User: What is the target, and where does the antibody sit on it?

Reply: It is a DUF1059 domain-containing protein from unclassified Acidobacteriota, possibly just one domain of it. The antibody Fv faces a largely helical surface and its adjoining loops. Structures and binding effects here all come from computation, with nothing measured.

User: The target sequence is: MAKVLKCGEVFAGCDTVIYGKDEDEVLAKEEQHARDDHNMTMIPMDTIKEMANHIQDGAQPRRRWFGFR

The starting Fv is: VH: QVQLVQSGAEVKKPGSSVKVSCKASGGTSNYQKLSWVRQAPGQGLEWMGWINRVRDTTNYAQKFQGRVIITADESSNTAYMELNSLKSEDTAVYYCAKSVPIYDPEGGEYHLIPFAIWGQGTMVTVSS VL: DIVLTQTPLSLPVSLGDQASISCRSSQSLVDDDGDTELHWYLQKPGQSPKLLIYKASNRASGVPDRFSGSGSGTDFTLKISRVEAEDLGVYFCSQSLEKTPYTFGAGTKLELK

Predicted complex (target, then binder):
Amino acid sequence: MAKVLKCGEVFAGCDTVIYGKDEDEVLAKEEQHARDDHNMTMIPMDTIKEMANHIQDGAQPRRRWFGFR
Amino acid sequence: QVQLVQSGAEVKKPGSSVKVSCKASGGTSNYQKLSWVRQAPGQGLEWMGWINRVRDTTNYAQKFQGRVIITADESSNTAYMELNSLKSEDTAVYYCAKSVPIYDPEGGEYHLIPFAIWGQGTMVTVSS
Amino acid sequence: DIVLTQTPLSLPVSLGDQASISCRSSQSLVDDDGDTELHWYLQKPGQSPKLLIYKASNRASGVPDRFSGSGSGTDFTLKISRVEAEDLGVYFCSQSLEKTPYTFGAGTKLELK
């Protein structure tokens, strides 16, 4: 079961959806996305904990996995 | 850019305890796990446990369960590893290490890689 | 626990030689996503380990292309096409498929003849 974070729940107007195999991977990917696309080079711990509270279980699209693309 | 800086070397007597610090600097993430790994002289590496700074949880290797306590201080961005009831076989260099997201250009995504950044090590010598 | 067996434990070389280091796992290191959870580190004398190769074959940033990793399943190889003085030290593999505990190979010391 993959873990999912909708970027729009953290940054208004962001349509990106982050997938990972566990919470640690989702948070690492979202932090990188925030650095690259939202100009955040240091994310406060309270924000990271809030991100974690938005992580849900969900289906993960695989790199060459079937499903809608 | 992220650096893990550890406290200095210690000489301890059997039966005592040691507490080693690991301070993250240079824009480290507080949401990732921080592991402690030790290396006895001339020996390999042995994982001791981690702390999850986001959830304030810990996980310890069975060998160290009951003797190791890993904690963190959010205000100083510092983690600690305390090892109790020291014996001569606990003589080792103790490292903190953390996972880092690494971009894989072949696969086009980030992977979280364990033990990607290491502290400089703290020598703990246990002798009478 | 997953056991990683490295061979050889000591590898004497001359500068410019090709070097090959083996790591064998007691079980397959392929996860449910098809990723191989085998990593290589170099520990130079007096230094901390540094990540060299991740997920069997991917070079970490700043690692010269004379280093290559290969293998899948249980058998893995690290190759150095032409050994330089800065390559001397202890190489070890580690697995992250089973995480309690994470485990490491015993190391291969690359040293001058």

Numbering is sequential along each chain, and residues without a VH or VL label are the target's. What does VH R55A do?

Reply: VH R55, in CDR-H2, forms a salt bridge with E23, packs against A52, and hydrogen-bonds to N53 and the A52 backbone. With alanine, predicted affinity is lower. The mutant has no reliable pose, plausibly because a methyl group cannot replace those polar links.

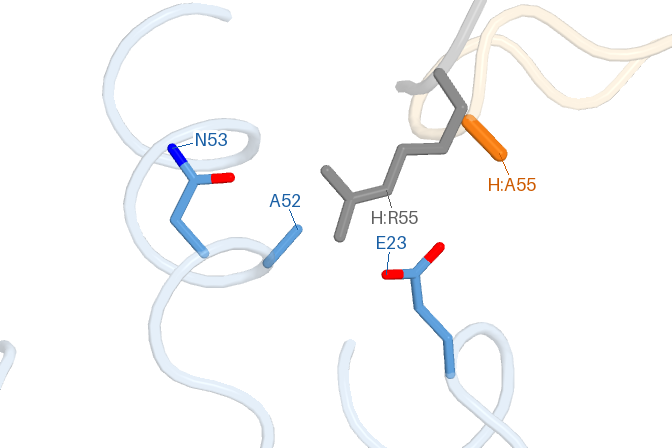
VH R55A is overlaid on the parent's pose near E23, A52 and N53, with the old side chain gray, the new one orange and target residues blue. Dashes in these pictures mark polar contacts in a single prediction; the text counts only contacts that most of the models share.

User: What about VL N58K?

Reply: This CDR-L2 asparagine has no consistent contact with the target. The replacement is predicted to boost binding, so the mutant becomes the parent. The lysine makes no lasting contact either. VH N30 gains a hydrogen bond to the I43 backbone, and VL D33 replaces VL E37 in a salt bridge with K21, but the cause of the gain is unclear.

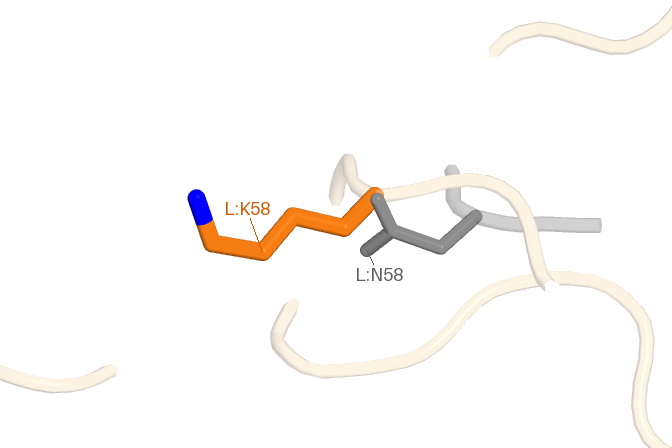
VL N58K is shown with no target residue close enough to draw.

User: And VH P101D, in CDR-H3?

Reply: The proline rests against A28, and the predicted effect of replacing it is negative. Aspartate still touches A28, but the pose shifts, bringing VH E109 near the like-charged E25 and pulling VH Y110 off Q32. A carboxylate probably suits this small nonpolar spot poorly.

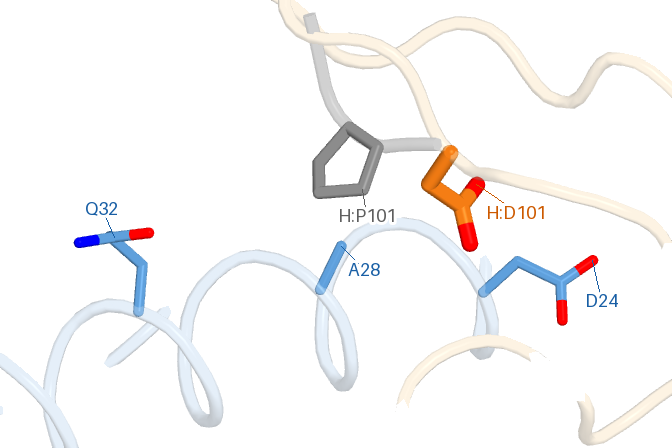
VH P101D is shown with D24, A28 and Q32.

User: How does VL D31E fare?

Reply: VL D31, in CDR-L1, makes a salt bridge with K21. Predicted affinity is lower with glutamate. It only grazes K21, and VL K99 loses its salt bridge to D22. The charge is unchanged, so the extra length may be what fits badly.

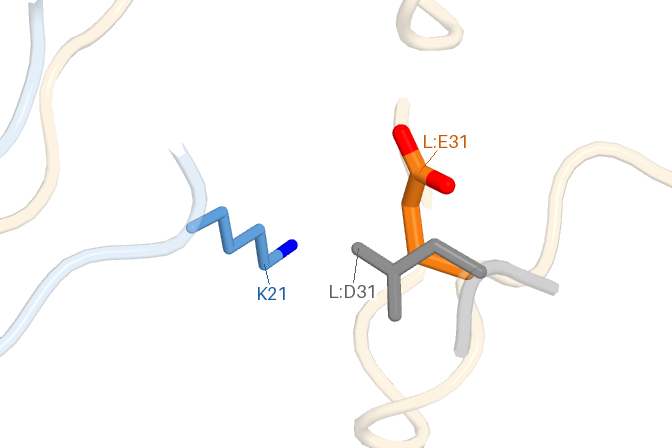
VL D31E is shown beside K21.

User: What if VH R55I and VH Y110D come together?

Reply: VH R55 holds E23, A52 and N53, while VH Y110, in CDR-H3, packs against K29 and Q32 and hydrogen-bonds to K29 and D36. The pair is predicted to diminish binding sharply, and no dependable pose emerges. Two sets of contacts are probably disrupted at once, though the blame cannot be divided.

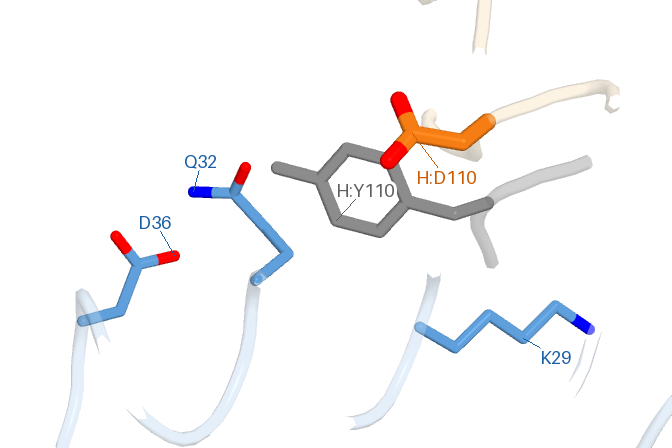
VH Y110D is shown with K29, Q32 and D36.

User: What happens with VH Q32K?

Reply: The glutamine, in CDR-H1, has no stable partner on the target. With lysine, predicted affinity is higher, and this mutant is the new parent. VH K32 lies against L27, E31 and I48 and forms a salt bridge with E31, although VH N30 loses its bond to I43. Lysine likely fits because its hydrocarbon stem covers nonpolar residues while its charged tip meets the acid.

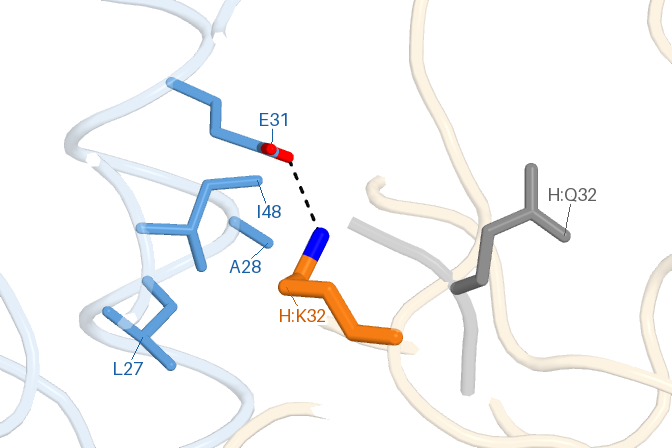
VH Q32K is shown among L27, A28, E31 and I48.

User: How about VH T28N with VH P101I?

Reply: VH T28, in CDR-H1, only brushes R35, T41 and M42, and VH P101 sits on A28. The predicted effect is positive, and both replacements pass into the parent. The asparagine packs against M42, and the isoleucine spans A28 and K29. VH E74 gains a salt bridge with K49, while VH E109 loses one with K29. Fuller packing may explain the gain, but neither replacement can claim it alone.

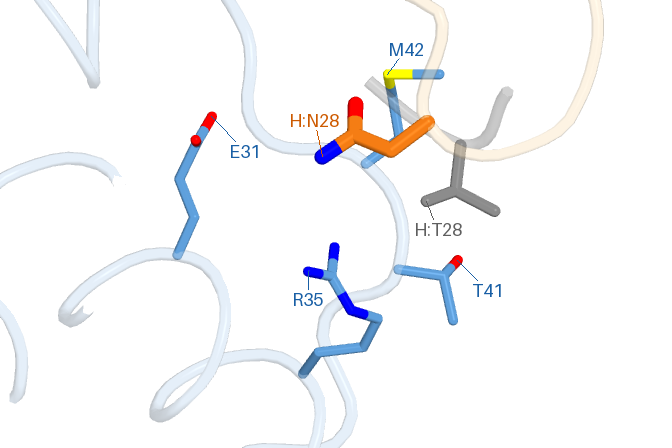
VH T28N is shown with E31, R35, T41 and M42.

User: What does VH R55Y do?

Reply: The arginine has both packing and polar links around E23, A52 and N53. Tyrosine is predicted to diminish binding. Its ring still packs against E23 and A52, but the salt bridge and hydrogen bonds disappear. Together with the alanine mutant, this suggests that the position needs arginine's charge and hydrogen-bond donors, beyond mere bulk.

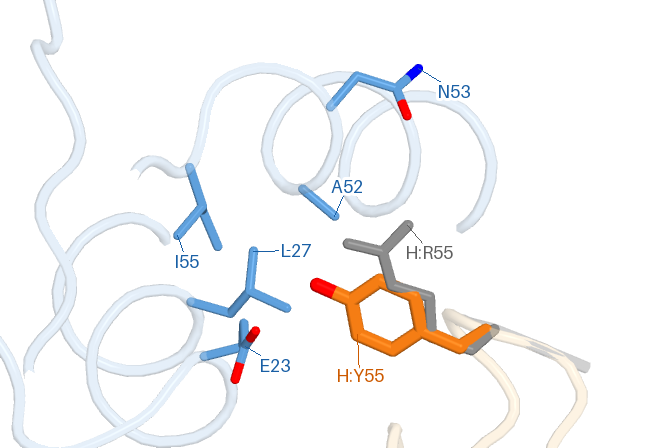
VH R55Y is shown with E23, L27, A52, N53 and I55.

User: And VH Y110F?

Reply: The tyrosine lies against K29 and Q32. Without its hydroxyl, predicted affinity is much lower. Phenylalanine keeps only Q32, and the VL contacts around K21 rearrange. The hydroxyl may help position the ring, as an earlier parent's hydrogen bond to D36 hints, but the contacts do not fully explain so large a drop.

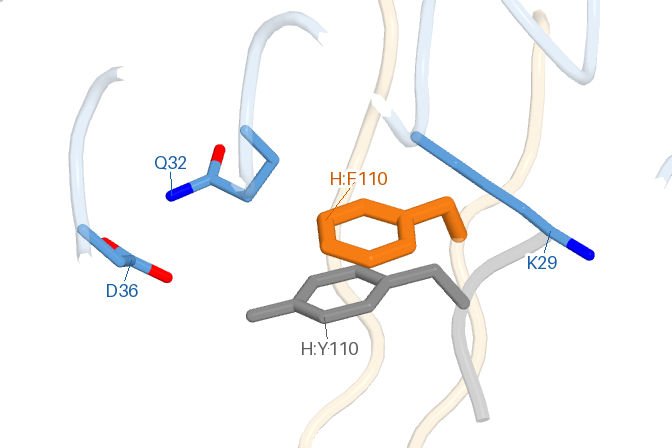
VH Y110F is shown with K29, Q32 and D36.

User: What about VL D31N plus VL D33S?

Reply: Both CDR-L1 aspartates form salt bridges with K21. Predicted affinity is essentially unchanged, and the parent stays. The asparagine just skims K21, and the serine skims A2 and R64. VL D35 also loses its bridge, while VL E37 packs against K21 and the like-charged VL K55 is no longer close to it. These bridges may add little overall, or the rearrangement may offset their loss.

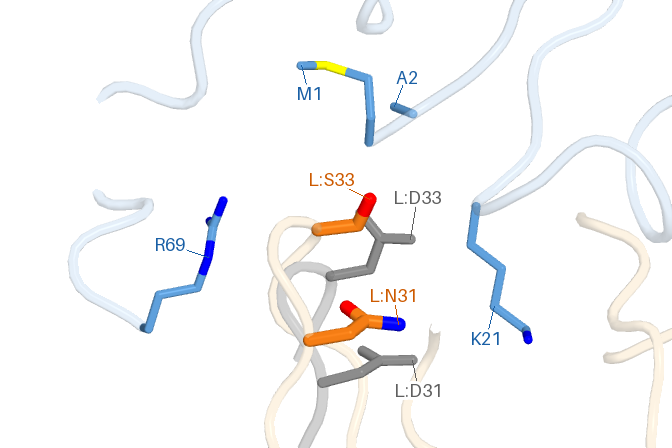
VL D31N and VL D33S are shown with M1, A2, K21 and R69.

User: How do VH S29G and VH Y31L fare together?

Reply: In CDR-H1, the serine makes only glancing contact with M42, and the tyrosine with M45. The predicted effect is negative. The new residues remain peripheral, and VH N30 gains packing against M45 and I48, but VH K33 loses its packing against D24 and VL contacts with K21 thin out. Altered loop shape is a possible cause, from either replacement.

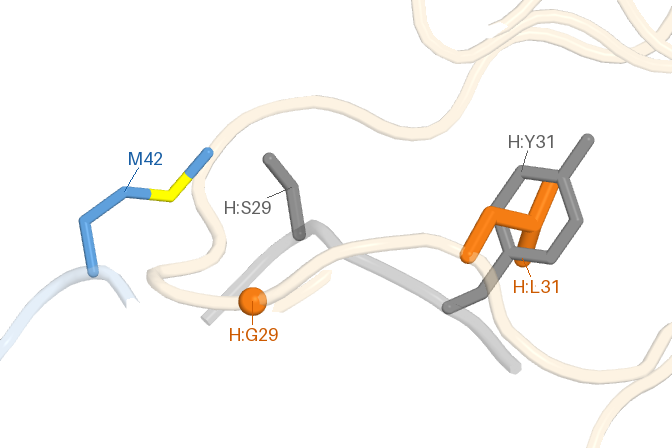
VH S29G and VH Y31L are shown near M42, with the parent overlaid on the mutant's pose.

User: And VH Y31F alone?

Reply: Starting from the same light touch on M45, this replacement is predicted to diminish binding. Phenylalanine grazes M45 just as tyrosine does, so the contacts offer no explanation.

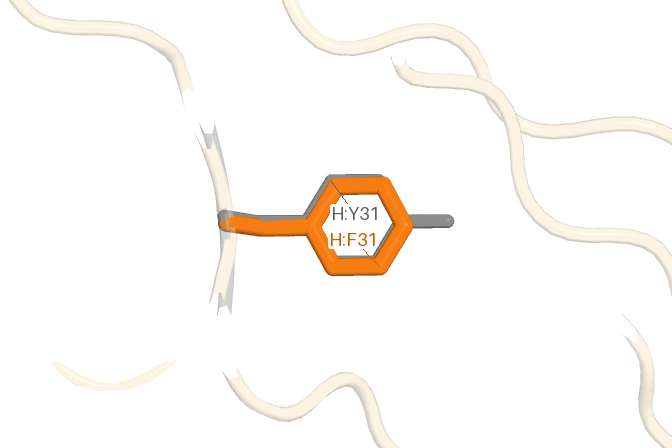
VH Y31F is shown with no target residue near enough to draw.

User: What does VH L112K do?

Reply: This CDR-H3 leucine packs against D24 and E25, with a backbone hydrogen bond to E25. Predicted affinity is far lower with lysine. It forms salt bridges with D22 and D24 but lets go of E25, and packing is lost between VH K32 and E31, VH K33 and D24, and VH V54 and K49. Leucine's shape seems to seat the interface better than an added charge does, even beside acids.

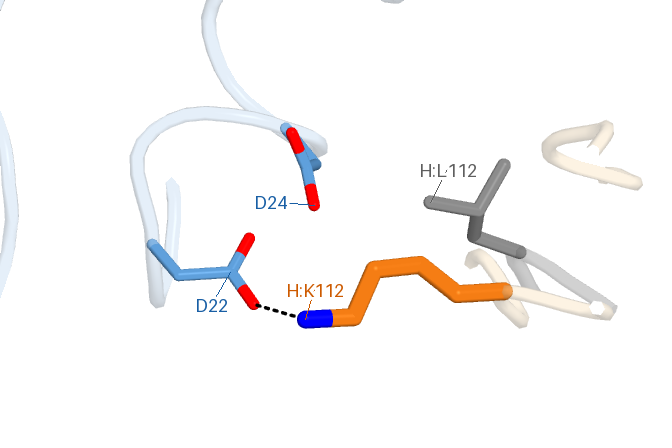
VH L112K is shown with D22 and D24, with the parent overlaid on the mutant's pose.

User: What about VH I101T?

Reply: The isoleucine covers A28 and K29, and the predicted effect of threonine is negative. It reaches only A28, and VH K32, VH K33 and VH V54 again lose packing. A smaller, more polar side chain probably fills this space less well.

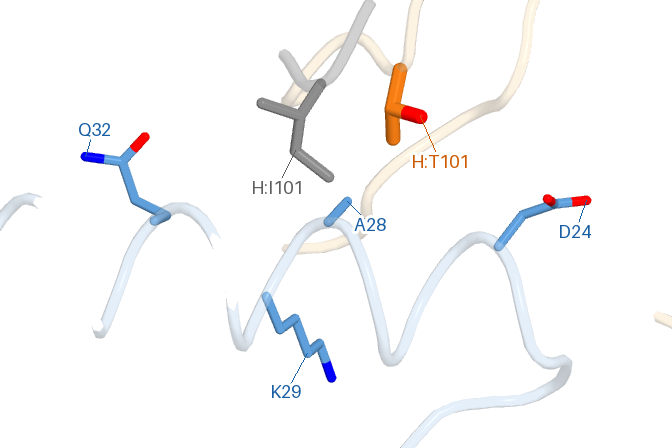
VH I101T is shown with D24, A28, K29 and Q32.

User: And VH I101W with VH L112N?

Reply: The isoleucine rests on A28 and K29, and the leucine on D24 and E25. This mutant is predicted to diminish binding greatly. The pose shifts, tryptophan spreads over D24, E25 and A28, and asparagine has no lasting contact. VH E74 nears D46 and VL E98 nears D22, both like-charge pairings. The ring's bulk, the missing leucine or both could be responsible.

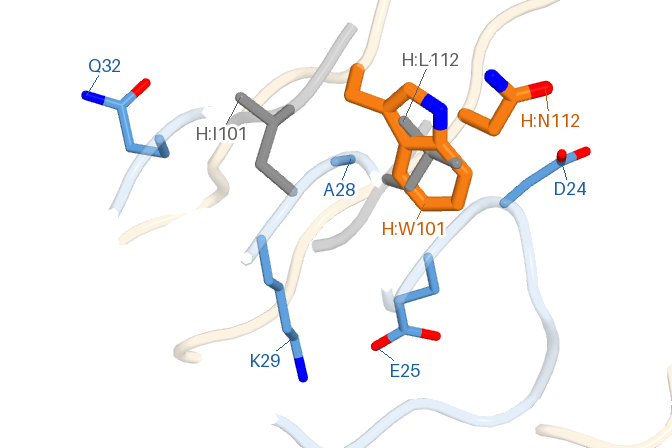
VH I101W and VH L112N are shown with D24, E25, A28, K29 and Q32.

User: Which design is best overall?

Reply: The one carrying VL N58K, VH T28N, VH Q32K and VH P101I. Its predicted affinity is much higher than the starting design's, and its interface is modelled with confidence.

Its sequence is: VH: QVQLVQSGAEVKKPGSSVKVSCKASGGNSNYKKLSWVRQAPGQGLEWMGWINRVRDTTNYAQKFQGRVIITADESSNTAYMELNSLKSEDTAVYYCAKSVIIYDPEGGEYHLIPFAIWGQGTMVTVSS VL: DIVLTQTPLSLPVSLGDQASISCRSSQSLVDDDGDTELHWYLQKPGQSPKLLIYKASKRASGVPDRFSGSGSGTDFTLKISRVEAEDLGVYFCSQSLEKTPYTFGAGTKLELK

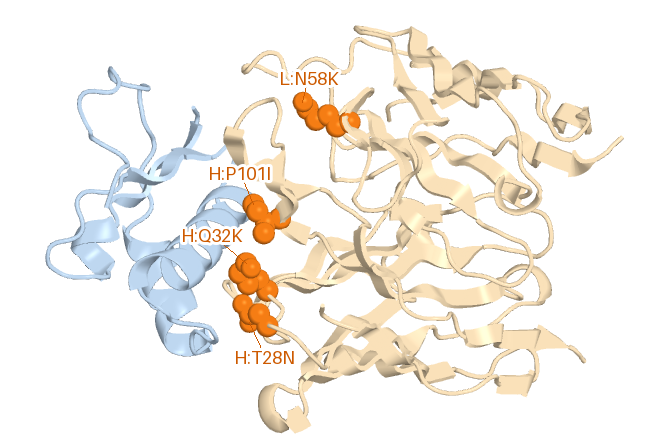
The final complex shows the target in pale blue and the Fv in pale orange, with side chains that differ from the start as orange spheres.

User: So what does this target want from a binder?

Reply: The predictions favor long, positively charged side chains at two places: VH R55 for E23, A52 and N53, and VH K32 for E31 beside L27 and I48. In CDR-H3 they favor medium-sized nonpolar residues, VH I101 over A28 and K29 and VH L112 over D24 and E25, along with tyrosine at VH 110 against K29 and Q32. VL K58 and VH Y31 are also preferred, for unclear reasons, while the VL salt bridges to K21 appear more negotiable.

They disfavor replacing VH R55, removing either tyrosine's hydroxyl, lengthening VL D31, and putting polar or charged residues at VH 101 or VH 112. A new salt bridge seems to help when it comes with packing and leaves the rest of the interface largely in place.